The target is a bacterial chorismate mutase.

Target sequence: MAEKRDLKAVPEVKASAAKAQATSGEGAIDEWRRRIDAIDEQLMRLLNSRSACAVEIGKVKRSLGLPVYSPEREAWILERVMRENPGPLDPTAVRRVFERIIDESRRLERLAVDQEKKEPKE

Starting minibinder sequence: GSSDDDDDEDIEDELDAIEFTIMELMADAAENGDPEAFDRAWAAFQRILDEFIERYLRRRRGS

A model of the two together, with the target as the first chain:
């Protein structure tokens, strides 16, 4: 009867025990793979949200007649991520990742500006 | 008279603060697997930006 229908809600390390059918190391490896997949999902979601925020900020700056590119802000971001990096990634590795994130965000912002030029409602 | 340079820096600082706050809320929602909180943070971002633009443009027009 009543299988594993939420008898409790203690989501500690034991939270994965409900699926702990692992008979050896195989189940543990599958567990880590699922955690990595979930992390990748979160990363994709956050990267897109970050880029969407950048696009919206760019629209605001354009509406106010302000320059969209801010090398000072980009340098500040890179400095902050290296300084606040808890590891285990090396600070230089984190910087390289963020440089690529910023590059792609700038590309998206440029595409958004180009799209507005093609469809001026003005 | 006043300097327009101070107004530009205030705008950048305010936009930075808005973005920082929203990104922090979004990161928290993503970490907790809470898409509803994520959507609420995004909606708040849009409202705050709209109000910011309207305030700024009214000030420039009224000046």
């Amino acid at each position: 009867m009543a299988e594993k229908r939420d008898l409790k809600a203690v989501p500690e390390v034991k939270a994965s025990a409900a699926k702990a059918q692992a008979t050896s190391g195989e189940g543990a490896i599958d567990e880590w793979r699922r955690r990595i997949d979930a992390i990748d999902e979160q990363l994709m979601r956050l990267l897109n949200s970050r880029s969407a925020c950048a696009v919206e900020i760019g629209k605001v700056k354009r509406s106010l007649g302000l320059p969209v590119y801010s090398p000072e802000r980009e340098a500040w971001i890179l400095e902050r991520v290296m300084r606040e990096n808890p590891g285990p990634l090396d600070p230089t590795a984190v910087r390289r990742v963020f440089e690529r994130i910023i590059d792609e965000s700038r590309r998206l912002e440029r595409l958004a500006v180009d799209q507005e030029k093609k469809e001026p409602k003005e | 008279g006043s300097s327009d340079d101070d107004d530009d820096e205030d705008i950048e600082d305010e936009l930075d603060a808005i973005e920082f706050t929203i990104m922090e809320l979004m990161a928290d929602a993503a970490e907790n697997g809470d898409p509803e909180a994520f959507d609420r943070a995004w909606a708040a971002f849009q409202r705050i930006l709209d109000e910011f633009i309207e305030r700024y443009l009214r000030r420039r027009r009224g000046s």

All structures and effects on binding described here are computed rather than measured.

## Design 1

Per the model, F20L/F38H/L49F/F52M sends binding sharply downward relative to the starting sequence, our first parent. The original binder residues touch the target at Arg80 (Phe20), Ser49 (Phe38), Glu56 (Leu49) and Val60 (Leu49 and Phe52). The variant has no reliably predicted pose, so we cannot single out a cause.

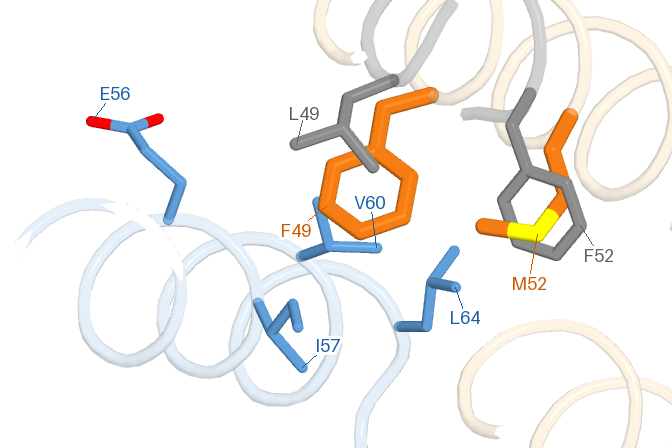
L49F/F52M near target Glu56, Ile57, Val60 and Leu64, with old side chains gray, new ones orange and target residues blue. These views use one predicted model apiece and draw its polar contacts as dashes; only those that persist from model to model count as bonds in the text.

## Design 2

With I11M/A30I, the binder is predicted to far outperform the parent. On the first helix, Ile30 keeps alanine's backbone hydrogen bond to target Gln42 and extends its packing from target Leu46 to Gln42 and Arg45 as well. Met11 trades target Leu66 for Leu64. The extra surface buried by isoleucine plausibly helps, though neither replacement is tested alone. Both carry forward in the new parent.

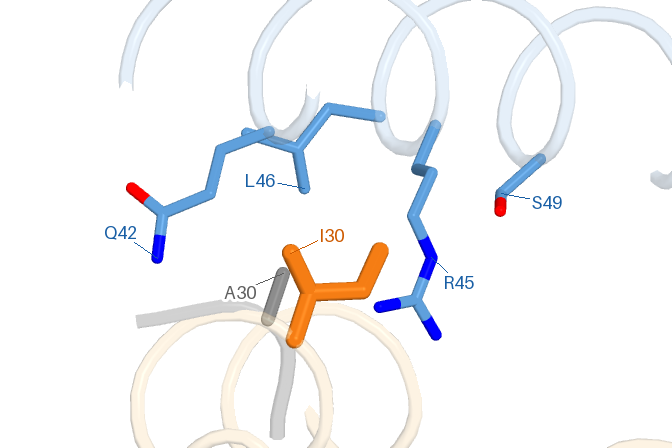
A30I beside target Gln42, Arg45, Leu46 and Ser49.

## Design 3

For D8E/M26L/Q46E/L49F, predicted binding worsens greatly, and the model finds no dependable pose. In the parent, binder Leu49 lies against target Glu56 and Val60, where a rigid ring may fit poorly. Binder Glu46 could also bring a like charge near that glutamate. Either is possible, but neither is isolated.

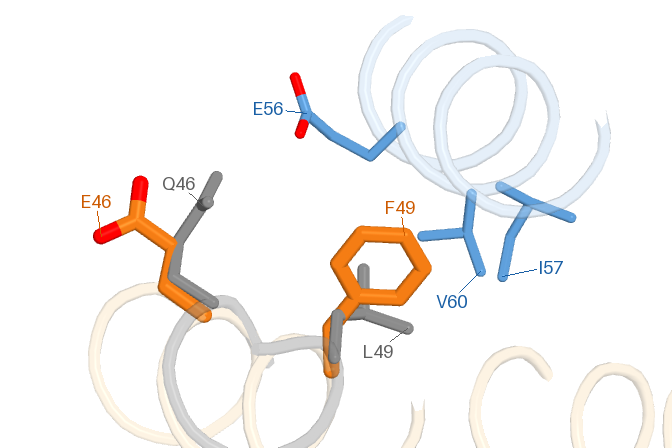
L49F/Q46E laid onto the parent's pose, near target Glu56, Ile57 and Val60.

## Design 4

L15Q gets a computed call of far worse. Leu15, on the binder's first helix, nestles against target Ile57, Val60 and Lys61, while the glutamine variant cannot be placed with confidence. A polar amide is costly to bury among hydrocarbon side chains, which likely explains why one replacement does so much damage.

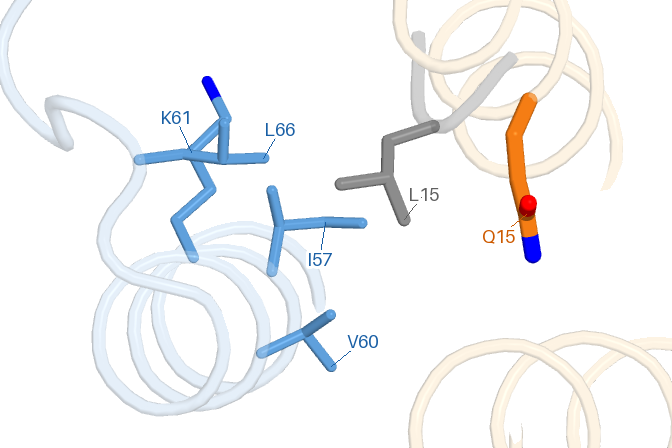
L15Q laid onto the parent's pose, near target Ile57, Val60, Lys61 and Leu66.

## Design 5

Our calculations indicate that E12R/F52W is neutral toward complex formation. Binder Glu12 rests on target Leu66 and Pro67, whereas arginine only grazes Pro67. Binder Trp52 covers target Val60 and Leu64 just as phenylalanine does, suggesting room for a larger ring but no new partner for it. The parent stays.

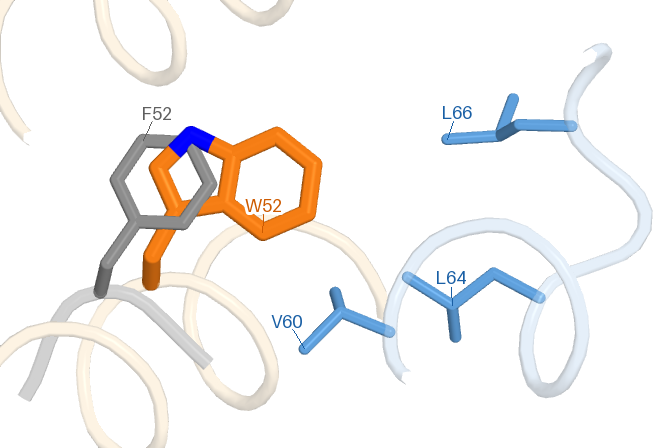
F52W beside target Val60, Leu64 and Leu66.

## Design 6

F38Y moves modelled binding upward. The ring, on the binder's second helix, still sits against target Ser49, and its added hydroxyl now forms a hydrogen bond with that serine. Gaining a polar partner without giving up packing is the likely benefit. Tyr38 joins the parent.

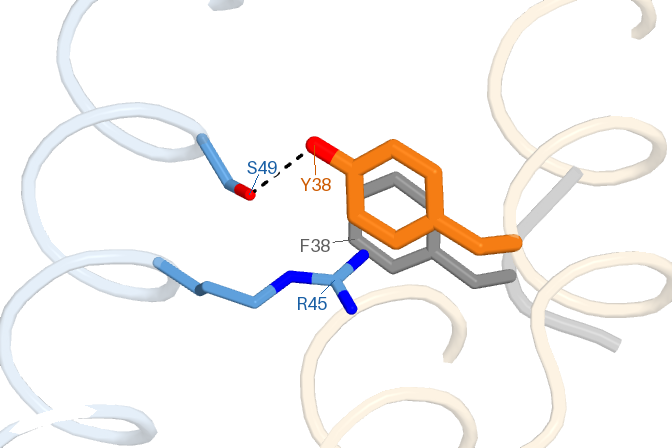
F38Y beside target Arg45 and Ser49.

## Design 7

The M26L/Q46M binder is expected to perform like the parent. Leu26 only brushes target Ser49 and Cys53, which the longer methionine packs against. Meanwhile, binder Met46 makes fuller contact with target Glu56 than glutamine does. The loss and gain may cancel, and neither replacement is kept.

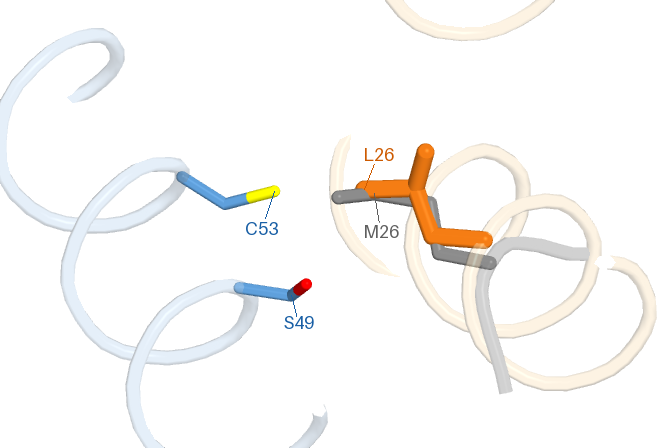
M26L beside target Ser49 and Cys53.

## Design 8

With D8E/E19D/I30P/L49Y, predicted binding worsens drastically. No trustworthy pose emerges, but there are several suspects. Proline can disrupt the binder's first helix where Ile30 meets target Gln42, Arg45 and Leu46. Binder Asp19 has less reach toward target Ile57, and Tyr49 brings a bulky ring to target Glu56 and Val60.

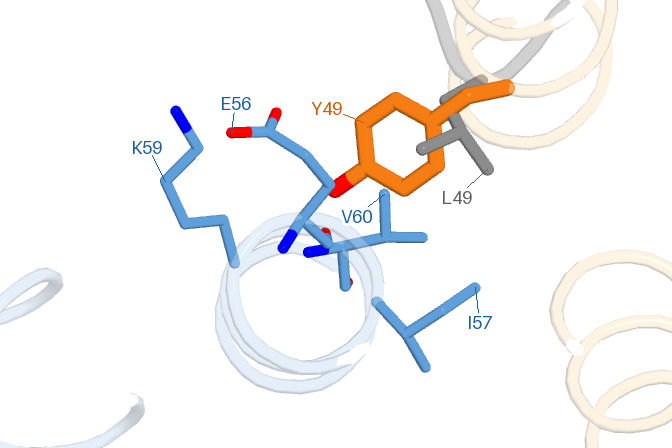
L49Y laid onto the parent's pose, near target Glu56, Ile57, Lys59 and Val60.

## Design 9

For F20D, the computed call is no difference. Binder Phe20 has no lasting target contact in this parent, while aspartate forms a salt bridge with target Arg73. Exposed charges are already well solvated by water, so pairing them may bring little net gain. The parent is unchanged.

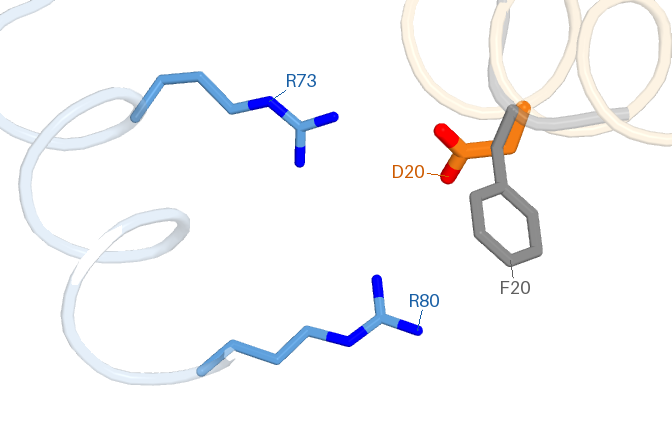
F20D near target Arg73 and Arg80.

## Design 10

Calculations suggest that E31L neither favors nor disfavors the complex. Binder Glu31 skims target Gln42, and leucine settles against it more fully. A hydrophobic contact with a polar residue at the edge of the interface apparently adds little, and the replacement is dropped.

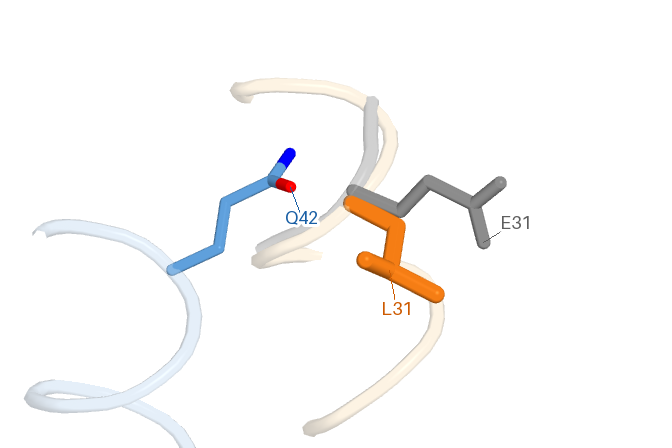
E31L beside target Gln42.

## Design 11

After M11P/E31L/F52A/L57R, modelled binding moves downward. Binder residues 11, 52 and 57 all lose contact with target Leu64, and Ala52 also lets go of target Val60. Since E31L is neutral alone, the likelier causes are the uncovering of this hydrophobic patch or strain from proline in the first helix.

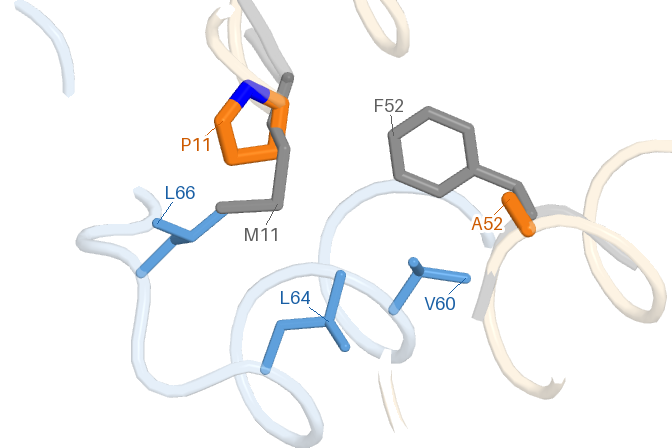
M11P/F52A near target Val60, Leu64 and Leu66.

## Design 12

The F45Q/R60I binder is predicted to underperform the parent by a wide margin. Phe45, on the second helix, spans target Cys53, Glu56 and Ile57, but glutamine loses Ile57 and hardly reaches the other two. Binder position 60 gives up only a faint contact with target Leu64, making the missing ring the stronger suspect.

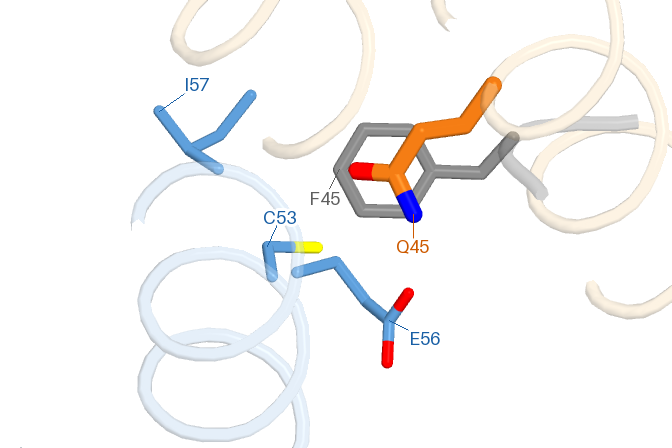
F45Q beside target Cys53, Glu56 and Ile57.

## Design 13

Predicted binding holds with D13A/M23Q/M26L/I53V. Binder Gln23 keeps target Cys53 but loses Arg50, and binder Leu26 again sits loosely by target Ser49 and Cys53. On the binder, Val53 preserves the contact with target Val60, and position 13 stays clear of the interface. These positions seem fairly forgiving, but the parent stands.

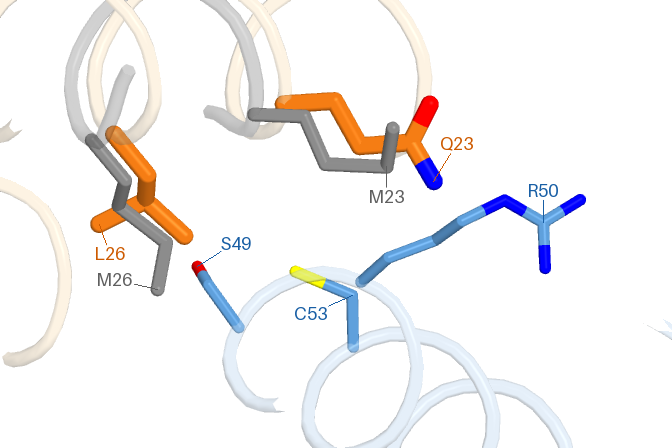
M23Q/M26L near target Ser49, Arg50 and Cys53.

## Design 14

M23L/E31M/F45H/I53V draws a computed call of much worse. Binder His45 retains target Cys53 but loses Glu56 and Ile57. Binder Leu23 also loses target Arg50, though Design 13 tolerates that loss, along with I53V. Suspicion again falls on position 45, where a smaller, more polar ring seems a poor substitute for phenylalanine.

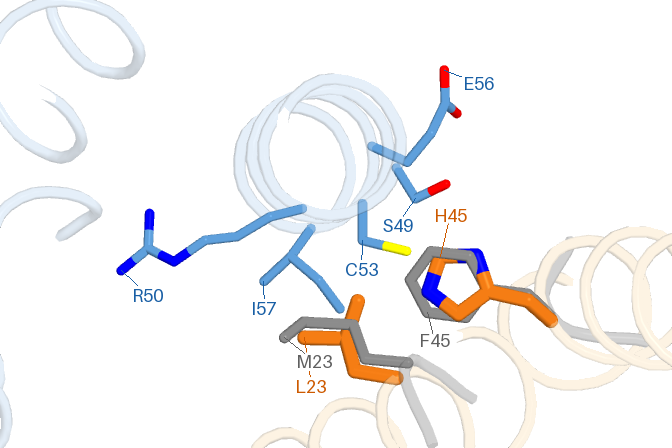
F45H/M23L near target Ser49, Arg50, Cys53, Glu56 and Ile57.

## Design 15

Our calculations indicate that W42F disfavors complex formation. Both rings, on the binder's second helix, touch target Ala52 and Glu56, so the contacts alone do not explain the drop. Tryptophan's broader face may cover them more completely, and it stays in the parent.

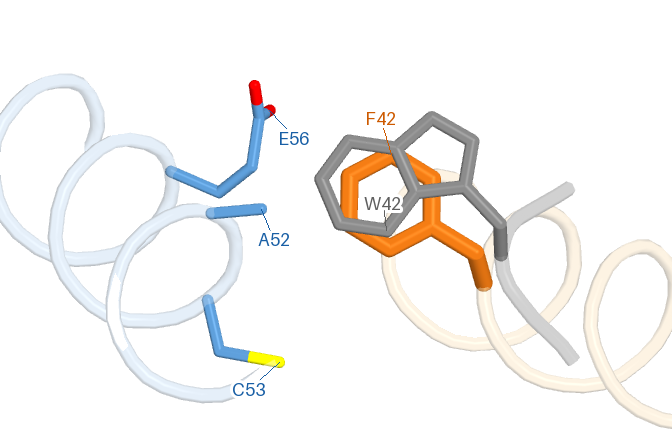
W42F beside target Ala52, Cys53 and Glu56.

## Design 16

Per the model, E12L/F20D/M26L/Q46L shifts binding upward. Binder Leu12 packs against target Lys61, Leu66 and Pro67, where glutamate now makes only glancing contact with the latter two. Binder Leu46 leans on target Glu56, Asp20 pairs with target Arg73, and Leu26 loosens contact with target Ser49 and Cys53.

F20D is neutral alone and M26L appears in two neutral designs, so the added packing at positions 12 and 46 is a plausible, unproven source of the gain. All four replacements enter the parent.

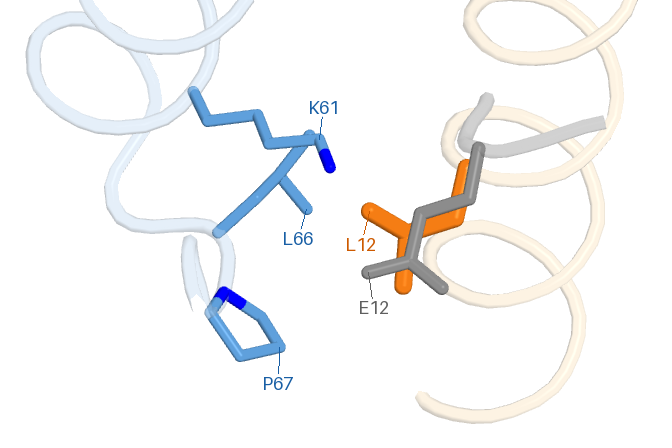
E12L beside target Lys61, Leu66 and Pro67.

## Design 17

With L26V/L49M, the binder is expected to underperform the parent. The shorter Val26 loses an already faint contact with target Cys53, while binder Met49 keeps target Val60 but loses Glu56. Either loss could matter, and both leucines stay.

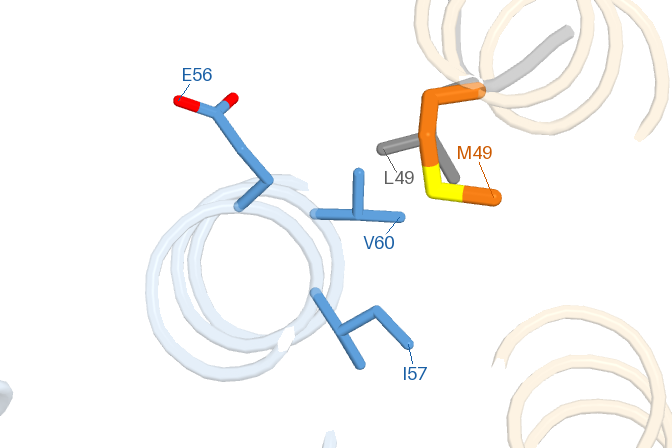
L49M beside target Glu56, Ile57 and Val60.

## What this target wants

The best overall is Design 16, which carries I11M/E12L/F20D/M26L/A30I/F38Y/Q46L. It has a confidently modelled interface and is predicted to bind far better than the starting sequence.

Final sequence: GSSDDDDDEDMLDELDAIEDTIMELLADAIENGDPEAYDRAWAAFLRILDEFIERYLRRRRGS

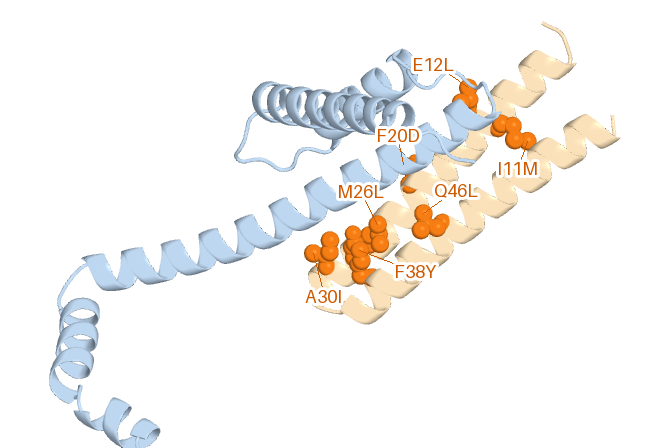
The final complex, with the target pale blue, the binder pale orange and side chains that differ from the start as orange spheres.

The predictions favor two binder helices laying hydrophobic side chains along the target's helical surface from Gln42 to Leu64 and onto the adjoining loop. At the center, they favor binder Leu15 against target Ile57, Val60 and Lys61, Phe45 across target Cys53, Glu56 and Ile57, and the broad Trp42 ring over target Ala52 and Glu56. Leucine also looks safest at binder position 49, since every design replacing it fares worse, though always with other changes.

At one end, the model prefers binder Tyr38 hydrogen bonding to target Ser49, and the favored designs place Ile30 against target Gln42, Arg45 and Leu46. At the other, they cover target Val60 and Leu64 with an aromatic at binder position 52, and the Leu66 loop with binder Met11 and Leu12.

The calculations argue against polar side chains at binder positions 15 and 45 and against shrinking Trp42. With less certainty, they also discourage rings at position 49 and prolines in the first helix. An added salt bridge to target Arg73 or extra packing on target Gln42 brings no predicted gain by itself.